# Designing a minibinder for a bacterial PIN domain-containing protein

Target sequence: MSALYMLDTNISSYIIKGNILSVRKKLLTLPPSQICISSITEAELLYGLEKRPDIKGLKIVISEFLLRSNILPWDEEAAKHYAEIRASLEKKGKTLGNMDMLIAAHALSVQATLVTNDRAFQQLKHLKTENWASHSSAT

Starting minibinder sequence: QKKKKFFSLDEIFKRMGAGLPDEQKDLFEKVMKKNEDLFKRLMEEAEDDEEADEEDIENLIWAYLFLLFLGSSDNEEISIFIRSLLLKMQ

Backbone model:
């Protein structure tokens, strides 16, 4: 299988809102078969709908995004990576949000690059990350 | 300050397909006809249902084409075609 990019919940939100040009540009460099989200991100987006049913247009945009996205099920291989991540962070006295650990474990289990703007994921040495929302750093 | 304009579904689809070679016109029409309900729903959820500025229309077109692009992962011909439309907008 070609390289796979898993979008985290924040990047998925930027795509749904359509308001970050760098995310748009990067998306166009990849075939849609190489883009995925975790079922954990699906759950977080659906939770966002339940939390803010008053936002006009949010339901249709999230529903259509989910209908068209490659949503991977979180499974036993992800669970193995989750246990390792959680134990390792606890030994180091470090924290990562519960949902973030689940998403990171999922990305590792499917050998995907996690697309995220959260630097906290950089604590995980074996996890490949890219930040599509950032501007180029000055060289 | 830019004036707001009203655009019908037909006007927006003509805009998206402008300049396509004849060989792509049938594919364009097929894709748009299959997915016009999505576009109508997106238009209905826009902040200003009757009037929008040019940036609002461009963002709506981008969002529509991008959703079609995501949904075309199982059809390489369609995904390449939709990507070409998205690249035209840049």
């Amino acid at each position: 299988m070609s390289a796979l990019y898993m979008l985290d919940t924040n990047i998925s939100s930027y795509i749904i809102k359509g308001n970050i040009l760098s995310v748009r540009k990067k998306l166009l460099t990849l075939p849609p078969s190489q883009i995925c989200i975790s079922s954990i991100t699906e759950a977080e987006l659906l939770y966002g709908l339940e939390k803010r049913p008053d936002i006009k247009g949010l339901k249709i945009v999230i529903s259509e995004f989910l209908l068209r996205s490659n949503i991977l099920p979180w499974d036993e291989e992800a669970a193995k990576h989750y246990a390792e991540i959680r134990a390792s962070l606890e030994k180091k006295g470090k924290t990562l949000g519960n949902m973030d650990m689940l998403i990171a474990a999922h990305a590792l289990s499917v050998q995907a690059t996690l697309v995220t703007n959260d630097r906290a994921f950089q604590q995980l040495k074996h996890l490949k990350t890219e930040n599509w929302a950032s501007h180029s750093s000055a060289t | 300050q830019k004036k707001k304009k009203f655009f019908s579904l037909d006007e927006i689809f003509k805009r998206m397909g402008a300049g396509l070679p004849d060989e792509q016109k049938d594919l364009f029409e097929k894709v748009m006809k299959k997915n016009e309900d999505l576009f109508k729903r997106l238009m209905e959820e826009a902040e200003d249902d009757e009037e929008a500025d040019e940036e609002d229309i461009e963002n709506l077109i981008w969002a529509y084409l991008f959703l079609l692009f995501l949904g075309s992962s199982d059809n390489e011909e369609i995904s390449i075609f939709i990507r070409s439309l998205l690249l035209k907008m840049q």

All structures and binding outcomes here are computed predictions, not measurements.

## Round 1: p.Leu67Phe

Q: What does an aromatic ring do at position 67, in the binder's third helix?

A: Predicted binding is essentially unchanged, so the starting design remains the running best. Leu67 rests against target Glu64, Phe65 and Arg68, and its backbone hydrogen-bonds to Arg68. Phenylalanine keeps these neighbours and reaches target Val61, but that bond disappears, as does one between binder Asn59 and target Arg24. Gains and losses may cancel.

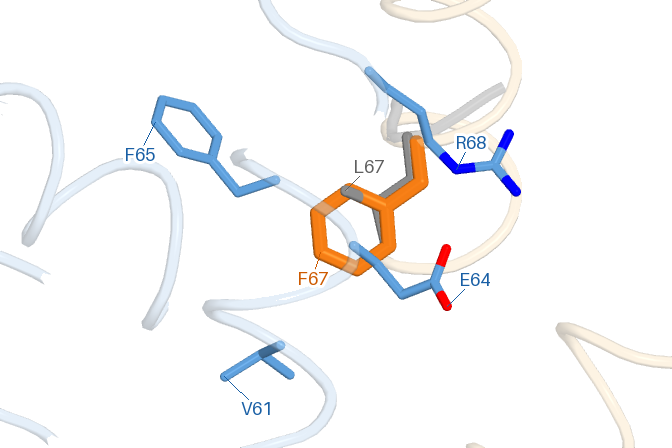
p.Leu67Phe beside target Val61, Glu64, Phe65 and Arg68, with the old side chain gray, the new one orange and target residues blue. In every panel, a dashed line is a polar contact in that particular model; only those that persist from model to model count as bonds in the text.

## Round 2: p.Leu38Met

Q: How does methionine compare with leucine at position 38, in the binder's second helix?

A: Predicted affinity holds level, and the replacement is dropped. Both side chains lie against target Glu64, so flexible, nonpolar methionine seems to do leucine's job.

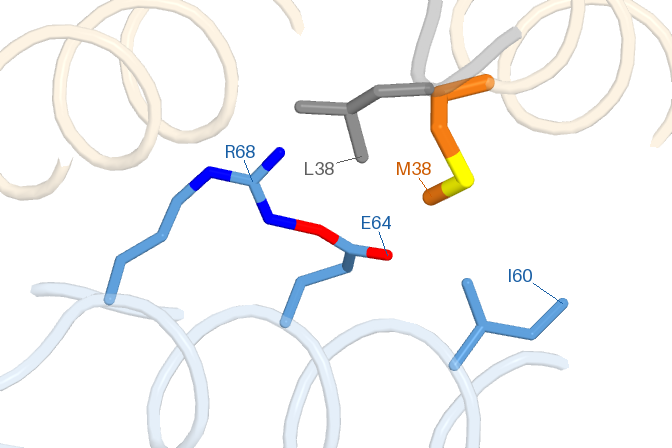
p.Leu38Met with target Ile60, Glu64 and Arg68.

## Round 3: p.Leu70Glu

Q: What follows from a negative charge at position 70 of the binder's third helix?

A: Predicted binding is far weaker, and the running best stands. Leu70 nestles against target Phe65 and Arg68; with glutamate, the binder has no reliable placement. Although glutamate could pair with arginine, burying its charge beside a phenylalanine ring probably costs too much.

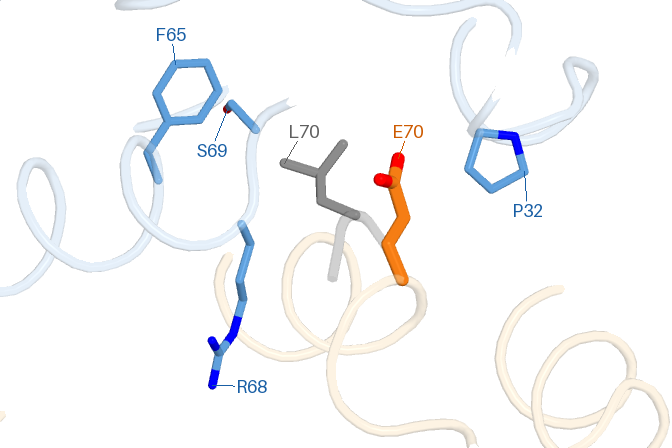
p.Leu70Glu with target Pro32, Phe65, Arg68 and Ser69.

## Round 4: p.Leu70Phe and p.Gly71Phe

Q: What about adjacent phenylalanines in that helix?

A: The pair is predicted to destabilize the complex severely and is discarded. Originally, binder Leu70 meets target Phe65 and Arg68, while binder Gly71 only grazes Arg68. The variant's position is uncertain. Crowding is plausible, but either ring could be responsible.

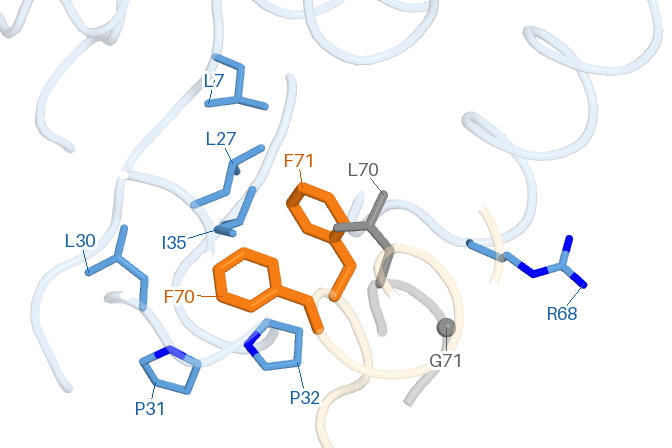
p.Leu70Phe and p.Gly71Phe laid onto the earlier design's pose, with target residues including Leu27, Pro32 and Arg68.

## Round 5: p.Leu68Thr

Q: How does threonine fare at position 68 of the binder's third helix?

A: The modelled interface deteriorates sharply, so leucine stays. Binder Leu68 merely brushes target Arg68, yet the variant finds no dependable binding position. So faint a contact cannot explain this. Perhaps leucine supports the binder's own fold, and threonine, a poorer helix former, does not.

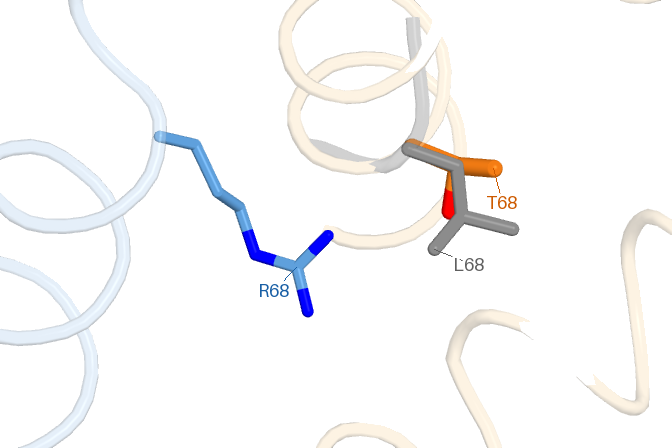
p.Leu68Thr with target Arg68.

## Round 6: p.Asn59Arg

Q: What happens with arginine at position 59, earlier in the same helix?

A: Predicted binding is about the same, and the running best is unchanged. Binder Asn59 hydrogen-bonds to target Arg24, whereas arginine only skims target Gly18. That bond therefore looks dispensable.

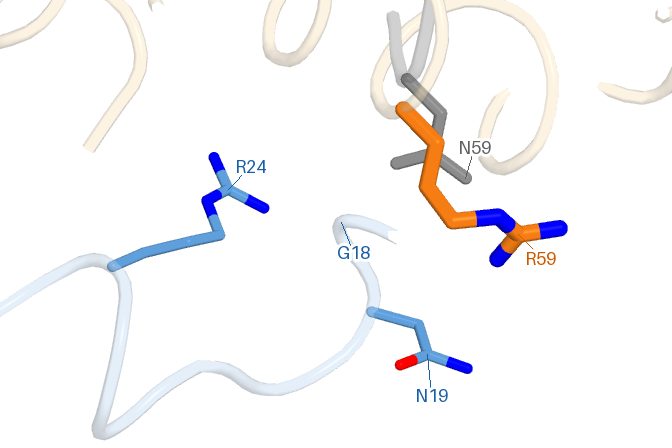
p.Asn59Arg with target Gly18, Asn19 and Arg24.

## Round 7: p.Trp62Gln and p.Leu67Gln

Q: What is the effect of glutamine at both these third-helix positions?

A: Predicted affinity falls steeply, and neither replacement is kept. Binder Trp62 leans on target Arg24, and binder Leu67 on target Glu64, Phe65 and Arg68. With the glutamines, no trustworthy arrangement emerges. Lost hydrophobic surface is a likely cause, though each replacement's share is unknown.

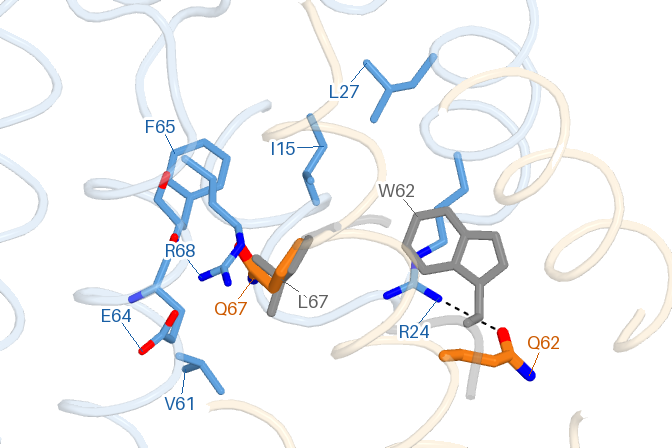
p.Trp62Gln and p.Leu67Gln with target residues including Arg24, Glu64, Phe65 and Arg68.

## Round 8: p.Leu70Ile and p.Ser73Ala

Q: What comes of isoleucine in the binder's third helix and alanine in the following loop?

A: Predicted binding is stronger, and this becomes the running best. Ile70 keeps leucine's partners, target Phe65 and Arg68, and Ala73 keeps serine's, target Pro32 and Ser33. Binder Asn59 loses its hydrogen bond, and binder Leu67 loses its hold on target Arg68, so the contacts do not explain the gain. Isoleucine's shape or the removal of serine's hydroxyl might give a snugger fit.

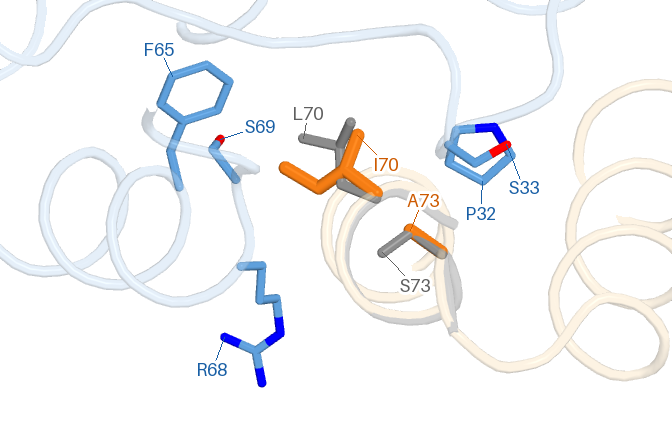
p.Leu70Ile and p.Ser73Ala with target Pro32, Ser33, Phe65 and Arg68.

## Round 9: p.Leu38Ile and p.Arg83Ile

Q: How do isoleucines behave in the binder's second and fourth helices?

A: They are predicted to destabilize the complex greatly and are set aside. Binder Leu38 touches target Glu64, and binder Arg83 hydrogen-bonds to the backbone of target Leu28. The variant cannot be placed reliably. Isoleucine's side chain cannot supply that bond, although branching near the backbone at 38 could also matter.

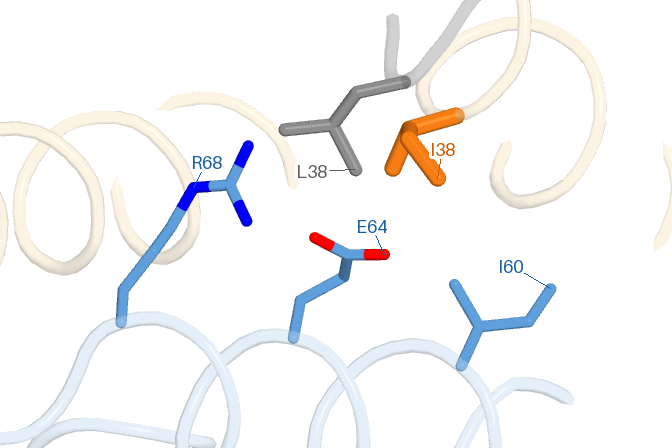
p.Leu38Ile with target Ile60, Glu64 and Arg68.

## Round 10: p.Gln90Leu

Q: What does leucine do as the binder's C-terminal residue?

A: Predicted affinity rises, giving a new running best. Gln90 hardly reaches target Leu21, whereas Leu90 settles against target Arg24, Lys25 and Leu28. Binder Arg83 also gains close contact with Leu28. The new leucine probably covers a nonpolar patch made by Leu28 and the hydrocarbon stems of its charged neighbours.

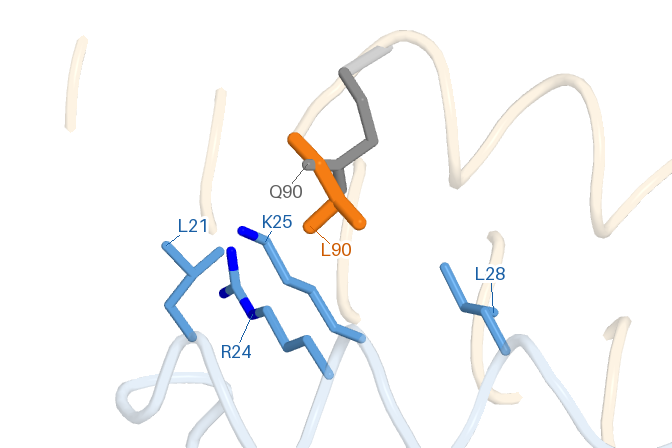
p.Gln90Leu with target Leu21, Arg24, Lys25 and Leu28.

## Round 11: p.Ala46Asn

Q: What does asparagine do at position 46 of the binder's second helix?

A: The modelled interface is neither better nor worse, and alanine stays. Ala46 has no consistent target partner, and asparagine only brushes Lys56 in a target loop. The position seems peripheral.

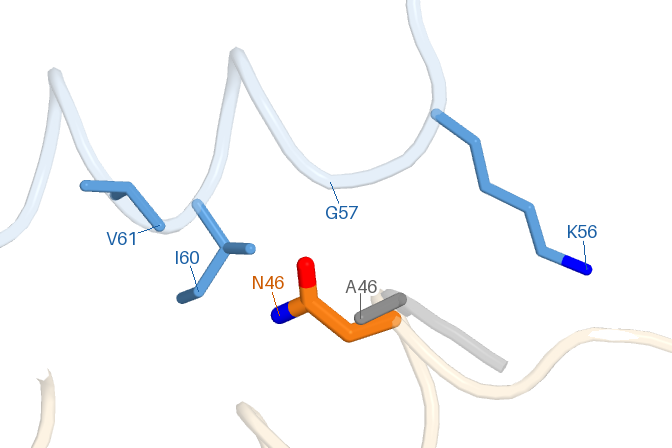
p.Ala46Asn with target Lys56, Gly57, Ile60 and Val61.

## Round 12: p.Asp48Glu and p.Arg83Leu

Q: What results from a longer acid in a binder loop and leucine in the fourth helix?

A: Predicted binding is much weaker, so both are dropped. Binder Asp48 only skirts target Lys56, while binder Arg83 lies against target Leu28 and hydrogen-bonds to its backbone. The variant's placement is unreliable. As in round 9, losing Arg83 is the suspect, but it is never replaced alone.

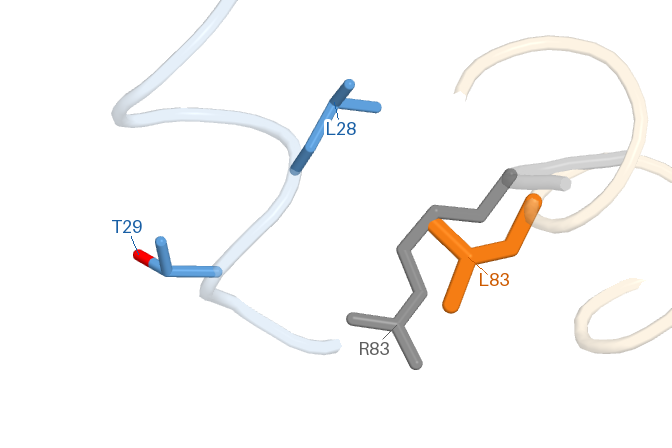
p.Arg83Leu with target Leu28 and Thr29.

## Round 13: p.Leu67Glu and p.Leu87Phe

Q: What do glutamate in the binder's third helix and phenylalanine in its fourth do together?

A: Predicted affinity falls a long way, and the running best stands. Binder Leu67 sits against target Glu64 and Phe65, and binder Leu87 against target Leu28. No credible docking remains. The new glutamate may repel Glu64, and the ring may crowd Leu28.

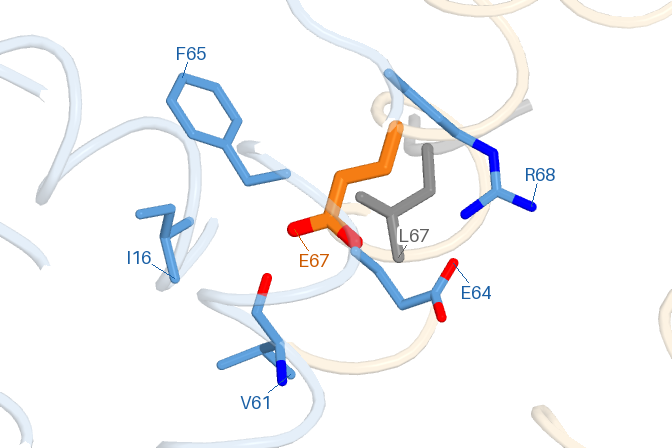
p.Leu67Glu with target residues including Val61, Glu64, Phe65 and Arg68.

## Round 14: p.Leu67Ala and p.Leu90Phe

Q: What if binder residue 67 shrinks while the C-terminal residue grows?

A: The modelled interface deteriorates greatly, and both leucines stay. Ala67 keeps target Glu64 but loses Phe65. Phe90 only grazes target Arg24, giving up Lys25 and Leu28. New hydrogen bonds, from binder Asn35 to target Arg68 and binder Trp62 to target Ile15's backbone, apparently cannot offset the lost nonpolar contact.

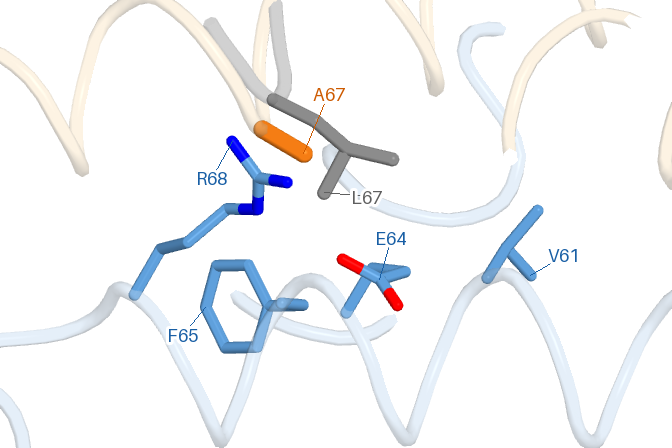
p.Leu67Ala with target Val61, Glu64, Phe65 and Arg68.

## Round 15: p.Ala73Ile

Q: How does isoleucine compare with alanine at binder loop position 73?

A: It is predicted to destabilize the complex substantially, so alanine is retained. Ala73 tucks against target Pro32 and Ser33, but isoleucine makes no lasting target contact, and binder Phe66 loses target Phe65. Since serine also fits here, the site probably needs a small side chain.

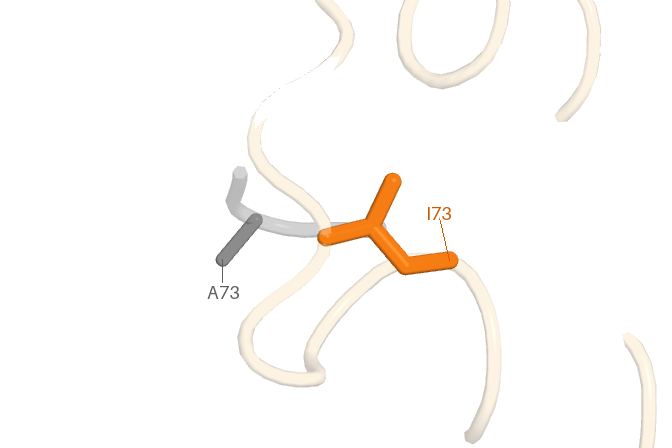
p.Ala73Ile with the old binder laid onto the new pose, and no target residue near enough to draw.

## Round 16: p.Leu42Met and p.Ala63Gln

Q: What do methionine in the binder's second helix and glutamine in its third bring?

A: The modelled interface improves, and the pair joins the running best. Met42 rests on target Ile60, as leucine does. Ala63 has no steady partner, while Gln63 reaches far enough to hydrogen-bond to target Ile16's backbone. That bond is an appealing explanation, but methionine's fit may contribute too.

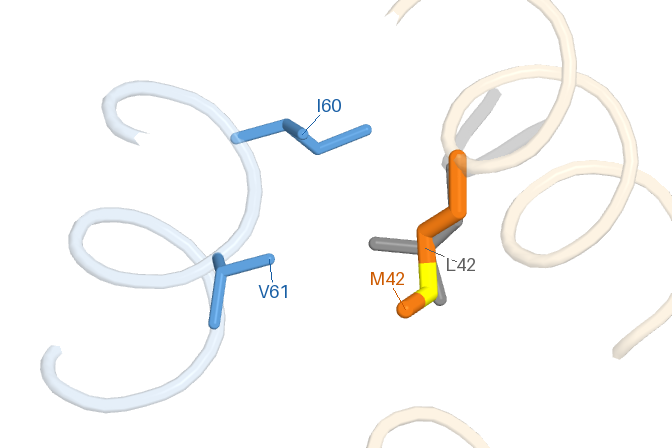
p.Leu42Met with target Ile60 and Val61.

## Round 17: p.Arg41Pro and p.Phe69Leu

Q: What happens with proline in the binder's second helix and leucine in its third?

A: Predicted binding is considerably weaker, and neither is carried forward. Binder Arg41 lies on target Ile60 and forms a salt bridge with Glu64; proline loses the bridge, scarcely meets Ile60 and may distort the helix. Leu69 keeps target Pro32 but loses phenylalanine's contact with Leu28. Binder Met42 and Ala73 also lose their partners. Either replacement could drive the decline.

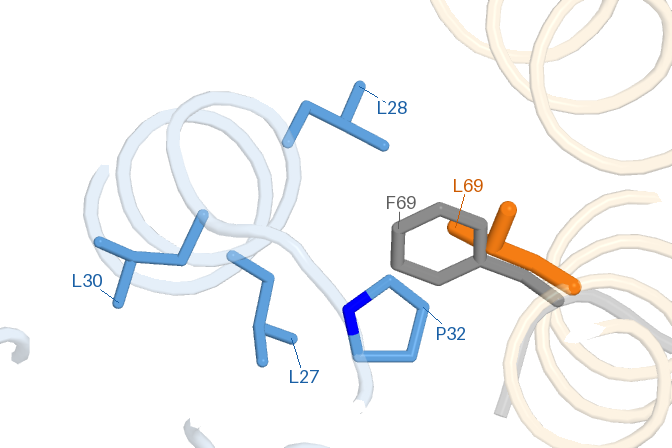
p.Phe69Leu with target Leu27, Leu28, Leu30 and Pro32.

## Round 18: p.Glu45Ala and p.Phe69Tyr

Q: And alanine in the binder's second helix with tyrosine in its third?

A: Predicted affinity hardly moves, so the running best stays. Tyr69 preserves the ring's contacts with target Leu28 and Pro32, adding a hydrogen bond to target Leu30's backbone. Ala45 touches target Lys56 instead of glutamate's partner Ile60, which binder Arg41 and Met42 also release. These effects may balance.

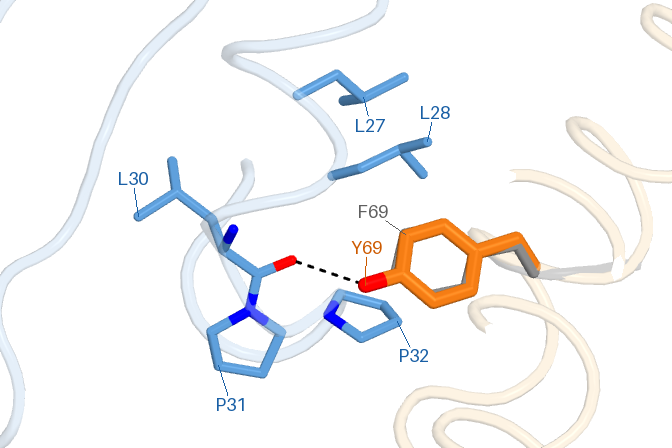
p.Phe69Tyr with target residues including Leu28, Leu30 and Pro32.

## The overall best design

The design from round 16 is best overall, carrying p.Leu42Met, p.Ala63Gln, p.Leu70Ile, p.Ser73Ala and p.Gln90Leu. Its predicted binding is far stronger than the starting design's, and its interface is modelled with confidence.

Final sequence: QKKKKFFSLDEIFKRMGAGLPDEQKDLFEKVMKKNEDLFKRMMEEAEDDEEADEEDIENLIWQYLFLLFIGSADNEEISIFIRSLLLKML

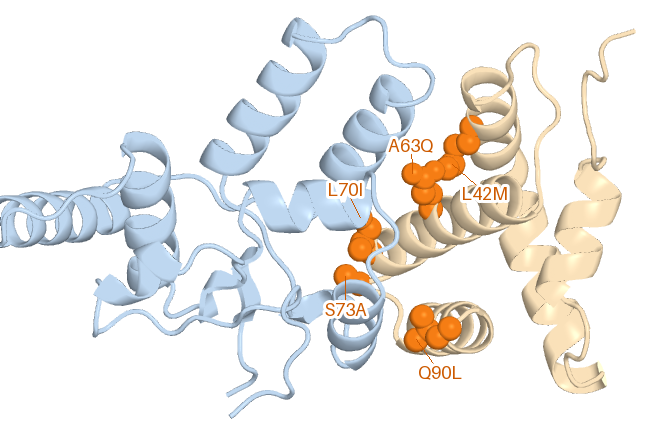
The final complex, with the target pale blue, the binder pale orange and side chains that differ from the start as orange spheres.

## What this target wants from a binder

The predictions favor nonpolar side chains of the right size over two helical regions of the target. Around target Glu64, Phe65 and Arg68, they favor leucine or phenylalanine at binder position 67 and isoleucine or leucine at 70. Around target Arg24, Leu28 and Pro32, they favor leucine at binder position 90 and a small residue at 73. Binder Trp62, Phe66, an aromatic ring at 69, Leu86 and Leu87 complete this surface, though none is tested alone.

Leucine or methionine suits binder position 38, and the best model has Met42 on target Ile60. It also has binder Arg41 paired with target Glu64, and binder Gln63 and Arg83 bonded to the target's backbone, although their individual value is uncertain. Binder positions 46 and 59 appear tolerant.

The predictions most clearly disfavor glutamate at binder position 70, threonine at 68 and isoleucine at 73. On the evidence of paired replacements, they also argue against polar or tiny residues at 67, adjacent rings at 70 and 71, phenylalanine at 90, proline at 41 and trading Arg83 for a hydrophobic residue.